Variants of a minibinder against a RelE/ParE family toxin

The starting design is a 93-residue minibinder that lays its third and fourth helices across the strands and neighbouring loops of its target, a type II toxin-antitoxin system RelE/ParE family toxin from Actinomycetes. All structures and outcomes here are computed predictions, untested by experiment.

Target sequence: MTDAWTWEYNPDAEHVIAGFPPTVILEVERLADQLAILGRDAVHAGRGPLHGGGLRTLDLYGGRGFLNFIVAEHLRLVLIVRVTWMD

Starting design: PSKLKELHDLMKSIIENDDYKAETQKELMAVAEEVIANTGDDKIYKLAVKVDMLAELVISPAYDEKHRQVIIDNLKINMRELMGRIDKVIANS

Computed backbone of the complex, before any changes:
């Protein structure tokens, strides 16, 4: 499994998702799993710099919230760095 | 002083002075890249790669103030973790 990708909350779950409703957390983690499945292609997922990479954004629940992620290609790792929930 | 100590002290200064200017971030990247190239500690390697990447993003013209602040907040936390790991490695040397 030399090309396996994973994801993690950065720096940890307490900083990123503590206090959110469980349904929001489940959706964030479902999207994070999908980003890890994309692997390197996650550099183009969501909104962000046109040519890919950088800080990227996926909407939650049609724009009622969003998550920010960064693809650390050298580490084969998707970092979930912030979740914003407007409800 | 060693490159680990140099990196630690630079990160400490950045946090204490809230100094996210481009010149400072480029210095951070240069020192972090030297550590990445030379470290045998897997935790230092991973954290230094994160710090190097985040510092580059902090100074990118692609981001507005809200997105830049997300990057800065994340960089700050990773710098604190890296400082802690460096302290442990130096203490054990």

On binder helix 3, Lys46 and Lys50 pair with target Glu8, while Val49, Met53 and Leu57 cover target Leu75, Ala72 and Ile70. Binder Tyr63, in the connecting loop, joins the start of helix 4 around target Leu55. That helix then runs past target Val81 and Arg82 to Asn10 and Pro11. Each step mutates the reference, meaning the best binder so far.

Step 1. I77L changes a helix 4 isoleucine that rests on target Pro11. What this variant does to predicted binding, relative to the starting design, is improve it greatly. Leu77 keeps Pro11 and also reaches target His15, probably because leucine branches farther from the backbone; it also tends to suit a helix better. This becomes the reference.

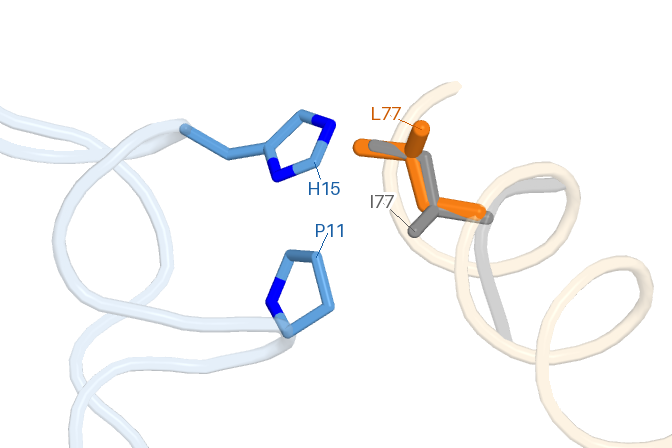
I77L beside target Pro11 and His15, with the old side chain gray, the new one orange and target residues blue. Dashes in these pictures mark polar contacts in a single prediction; the text follows the consensus of the predictions, so the two can differ.

Step 2. K46R, D73S and N78L alter residues that, respectively, pair with target Glu8, pair with Arg82 and hydrogen-bond to Asn10. In the model, the combination seems strongly unfavorable to binding. Arg46 keeps its salt bridge but leaves target Leu75, Ser73 has no lasting contact, and Leu78 merely leans on Asn10. The lost polar interactions are plausible causes, though the mutations cannot be separated.

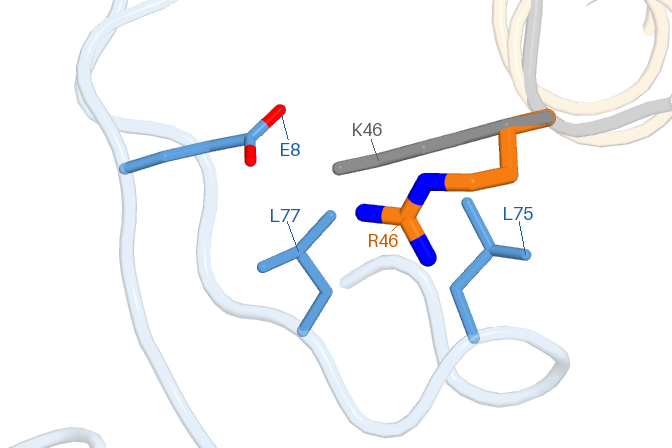
K46R with target Glu8, Leu75 and Leu77.

Step 3. I71L changes a helix 4 residue lying against target Leu55. The prediction is essentially no change from the reference, which keeps Ile71. Leucine meets the same partner, suggesting that either branching pattern serves this hydrophobic contact.

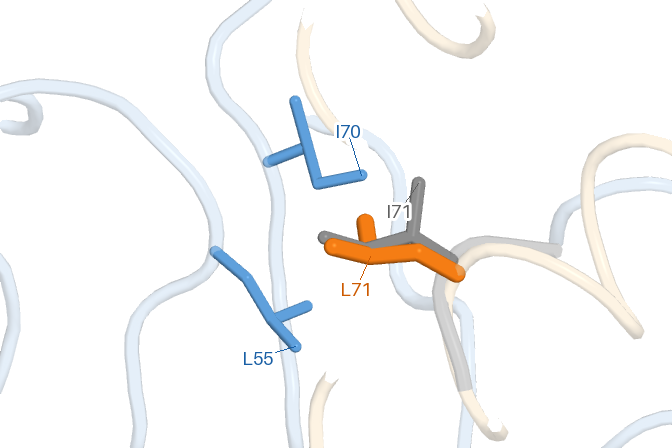
I71L with target Leu55 and Ile70.

Step 4. A62G, D73A and L77K replace a loop alanine that grazes target Pro49, the aspartate paired with Arg82, and the leucine on Pro11 and His15. Under these mutations, computed binding is worse. Gly62 and Ala73 make no persistent contact, and Lys77 retains only Pro11. Losing the salt bridge and the His15 contact could each contribute, as could a more flexible loop.

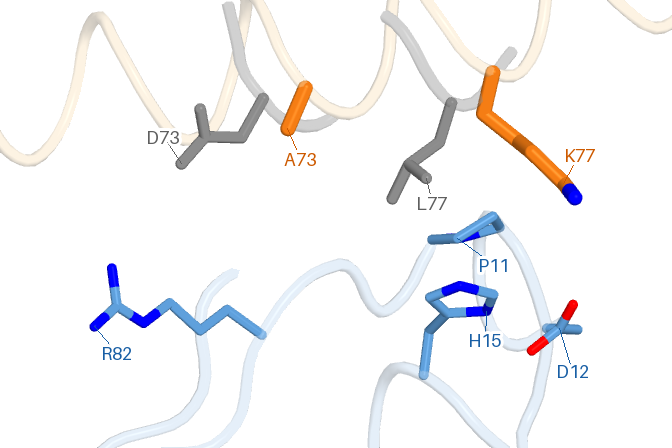
L77K and D73A with target Pro11, Asp12, His15 and Arg82.

Step 5. K46I replaces the helix 3 lysine that pairs with target Glu8 and lies along Leu75. Its effect on predicted binding is to reduce it sharply. Ile46 touches target Leu79 instead, and binder Lys50 also comes off Leu75. A new hydrophobic contact apparently cannot make up for a side chain offering both charge and packing.

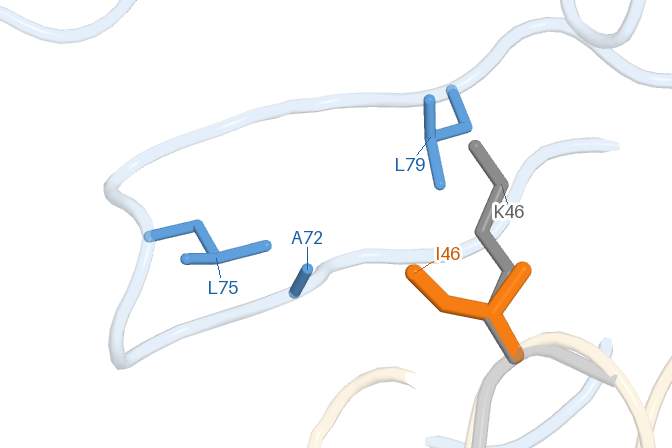
K46I with target Ala72, Leu75 and Leu79, the old binder laid onto the new pose.

Step 6. V49K changes a helix 3 valine that sits against target His74 and Leu75. Placed in the reference, it seems unfavorable to modelled binding. Lys49 keeps Leu75 but loses His74, and binder Lys50 slips from Leu75. A compact nonpolar group probably fits this patch better than a long, charged one.

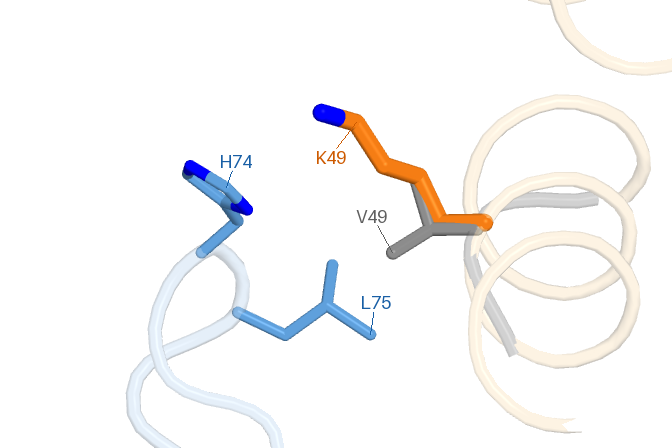
V49K with target His74 and Leu75.

Step 7. K46Q, V49T and N78Q alter the lysine on target Glu8 and Leu75, the valine on His74 and Leu75, and the asparagine bonded to Asn10. The computed result is a large regression from the reference. Gln78 preserves the hydrogen bond, but Gln46 only brushes Leu75 and Thr49 loses His74. The missing Glu8 salt bridge is a likely contributor, as in step 5, although it is not isolated here.

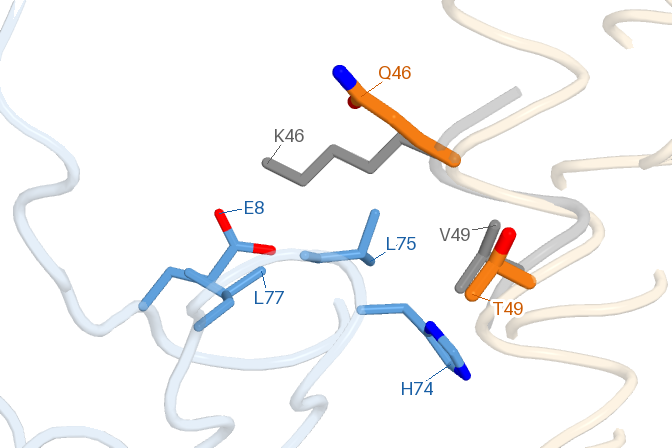
V49T and K46Q with target Glu8, His74, Leu75 and Leu77.

Step 8. Y63W replaces the loop tyrosine that contacts target Pro49 and Leu55 and hydrogen-bonds to the Leu55 backbone. Under Y63W, predicted binding is much worse. Tryptophan keeps the packing and adds target Gly54, but the hydrogen bond disappears, as does the contact of binder Lys50 with target Leu75. The tyrosine hydroxyl seems to matter more than extra aromatic surface.

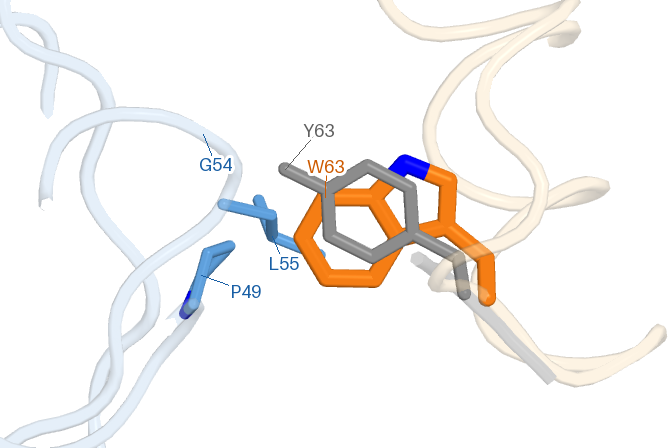
Y63W with target Pro49, Gly54 and Leu55.

Step 9. V70W enlarges a helix 4 residue that touches target Leu55 and Arg82. What this does to modelled binding is reduce it. Trp70 stays on Arg82 and reaches target Phe66 and Asn68 but leaves Leu55. Binder Asp73 loses its salt bridge to Arg82, and Lys50 its contact with target Leu75. The ring probably gains its new partners by displacing more useful ones.

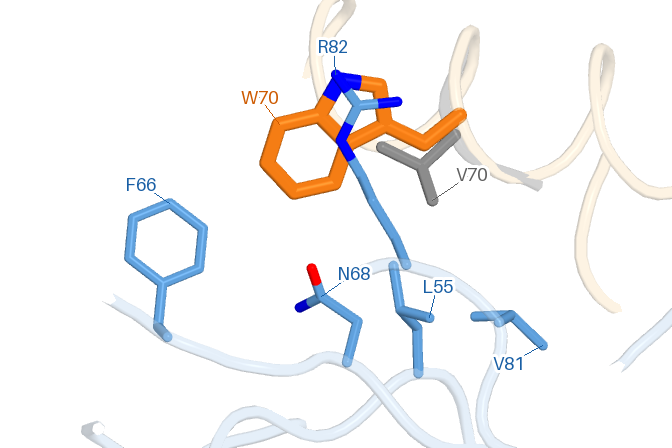
V70W with target Leu55, Phe66, Asn68, Val81 and Arg82.

Step 10. K50T, N74Q and L77F come together. Lys50 pairs with target Glu8 and lies against Asn10, Leu75 and Leu79; Asn74 bonds to the target Asn10 backbone and touches Val81; Leu77 covers target Pro11 and His15. The set appears strongly unfavorable to predicted binding. Thr50 hardly reaches the target, Gln74 bonds to the Val81 backbone instead, and Phe77 keeps the leucine's partners. The contacts point toward positions 50 and 74 without distinguishing between them.

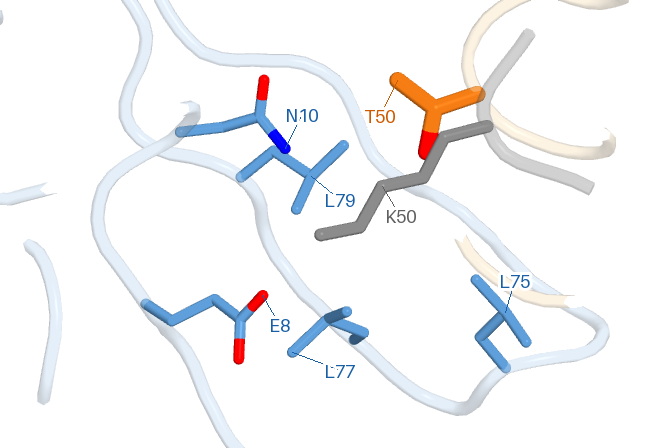
K50T with target Glu8, Asn10, Leu75, Leu77 and Leu79.

Step 11. N74W changes only the asparagine that meets target Val81 and the Asn10 backbone. The prediction is a large regression from the reference. No reliable pose emerges, so contacts cannot explain the result, though an indole may simply be too large here.

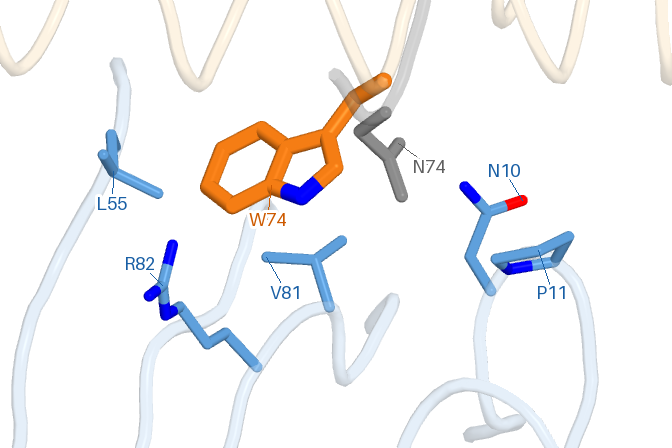
N74W with target Asn10, Pro11, Leu55, Val81 and Arg82.

Step 12. K50A shortens the helix 3 lysine that spans target Glu8, Asn10, Leu75 and Leu79. Under K50A, computed binding is far worse. Alanine holds none of these contacts, and a new one between binder Tyr45 and target Leu75 does not compensate. This isolates the importance of Lys50, probably for both its charge and its long aliphatic stem.

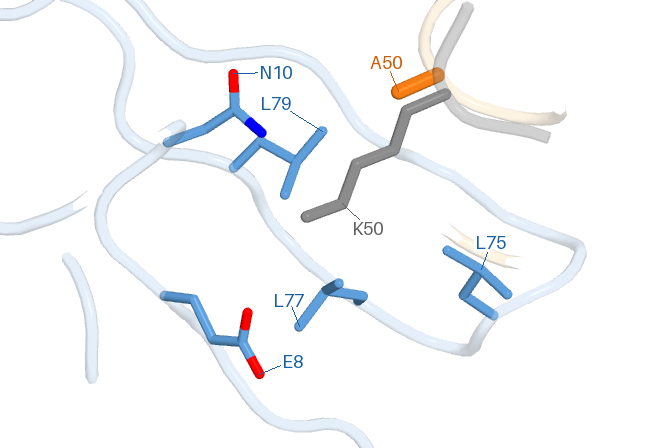
K50A with target Glu8, Asn10, Leu75, Leu77 and Leu79.

Step 13. M53L, H67E and R80M change the helix 3 methionine on target Ile70 and Ala72, the helix 4 histidine on target Leu55, and a helix 4 arginine with no regular target partner. Their joint effect on predicted binding is to improve it, and all three enter the reference. Leu53 and Glu67 keep the same partners, Met80 stays uninvolved, and binder Lys50 loses target Leu75. The contacts do not explain the gain, and no single mutation can take the credit.

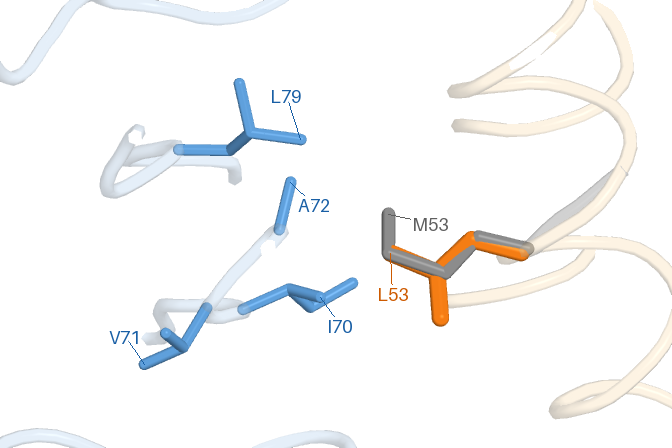
M53L with target Ile70, Val71, Ala72 and Leu79.

Step 14. E81F replaces a helix 4 glutamate that only skims target Pro11. Placed in the reference, it seems favorable to modelled binding, and it is carried forward. Phe81 settles against target Pro11 and His15, alongside binder Leu77. The ring probably extends that nonpolar contact, and it may also help to remove a negative charge that sits near target Asp12 in the starting design.

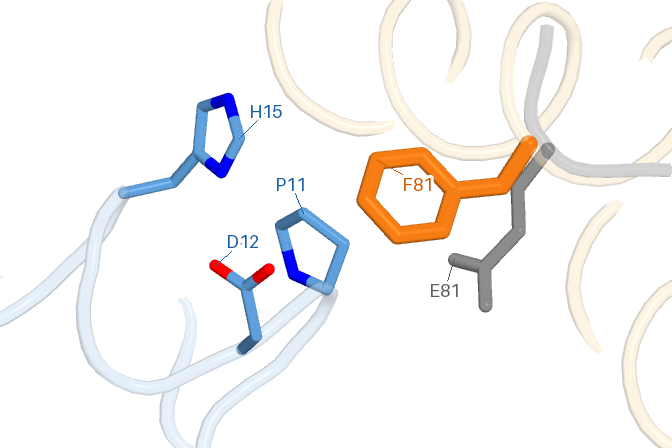
E81F with target Pro11, Asp12 and His15.

Step 15. V70Q, I71W and L77Y alter the helix 4 valine on target Leu55 and Arg82, the isoleucine on Leu55, and the leucine on Pro11 and His15. The computed outcome is a steep regression from the reference. Gln70 hydrogen-bonds to Arg82 but leaves Leu55, Trp71 adds target Val81 and Arg82, and Tyr77 keeps the same partners. Meanwhile binder Tyr63 loses target Pro49 and its bond to the Leu55 backbone, and binder Leu57 leaves target Gly54. The added bulk may shift the binder enough to unseat its loop.

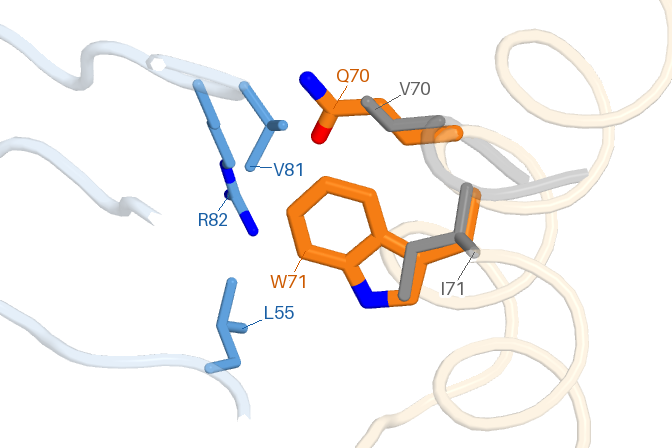
V70Q and I71W with target Leu55, Val81 and Arg82, the old binder laid onto the new pose.

Step 16. N74L replaces the asparagine that now bonds to both the backbone and side chain of target Asn10 while touching Val81. Under N74L, predicted binding is worse. Leu74 retains only Val81, and binder Lys50, Glu67 and Asp73 lose their contacts with target Asn10, Leu55 and Arg82, respectively. Leucine is roughly similar in size, so the amide's hydrogen bonding is probably what is missed.

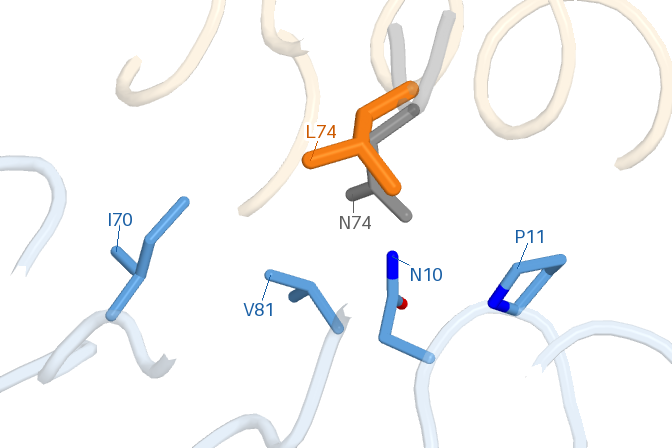
N74L with target Asn10, Pro11, Ile70 and Val81.

Step 17. K46H changes the lysine that pairs with target Glu8 and rests on Leu75. What this variant does to computed binding is reduce it. His46 makes only glancing contact with target Glu8, Leu75 and Leu77. Shorter and mostly uncharged, histidine probably cannot reproduce either the salt bridge or the packing.

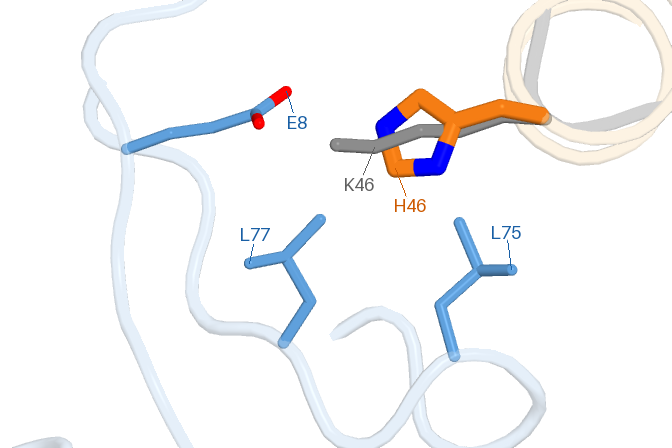
K46H with target Glu8, Leu75 and Leu77.

The best design overall is the reference from step 14, carrying M53L, H67E, I77L, R80M and E81F. Its predicted binding is far better than that of the start, and its interface is modelled with confidence.

Final design: PSKLKELHDLMKSIIENDDYKAETQKELMAVAEEVIANTGDDKIYKLAVKVDLLAELVISPAYDEKERQVIIDNLKLNMMFLMGRIDKVIANS

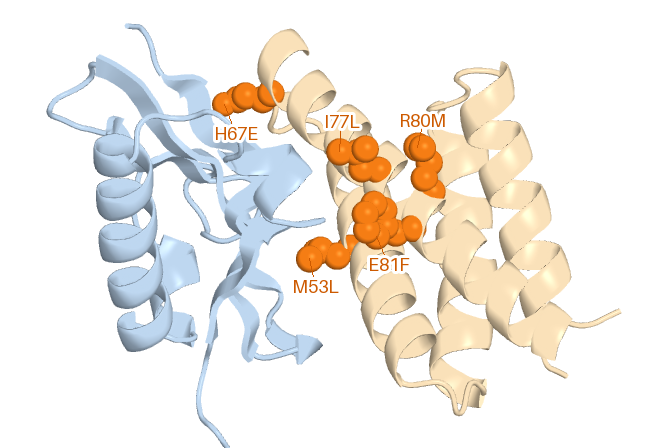
The final complex, with the target pale blue, the binder pale orange and side chains that differ from the start as orange spheres.

On binder helix 3, the predictions favor lysines at 46 and 50, which pair with target Glu8 while lying across the nearby leucines. Every variant that replaces either fares worse, including the combination containing Arg46. Beside them, the favored residues are a compact valine at 49 for target His74 and Leu75, and aliphatic side chains at 53 and 57 over target Ile70. In the binder loop, tyrosine is preferred at 63, where it can hydrogen-bond to the target Leu55 backbone.

On helix 4, the predictions favor modest aliphatic residues at 70 and 71 against target Leu55, asparagine at 74 for target Asn10, and leucine at 77 with phenylalanine at 81 over target Pro11 and His15. Binder Asp73 and Asn78 look worth keeping for target Arg82 and Asn10, though they are changed only in combinations. The things to avoid are tryptophan at 63, 70 or 74, lysine at 49, and added hydrophobic contact that comes at the cost of an existing salt bridge or backbone hydrogen bond.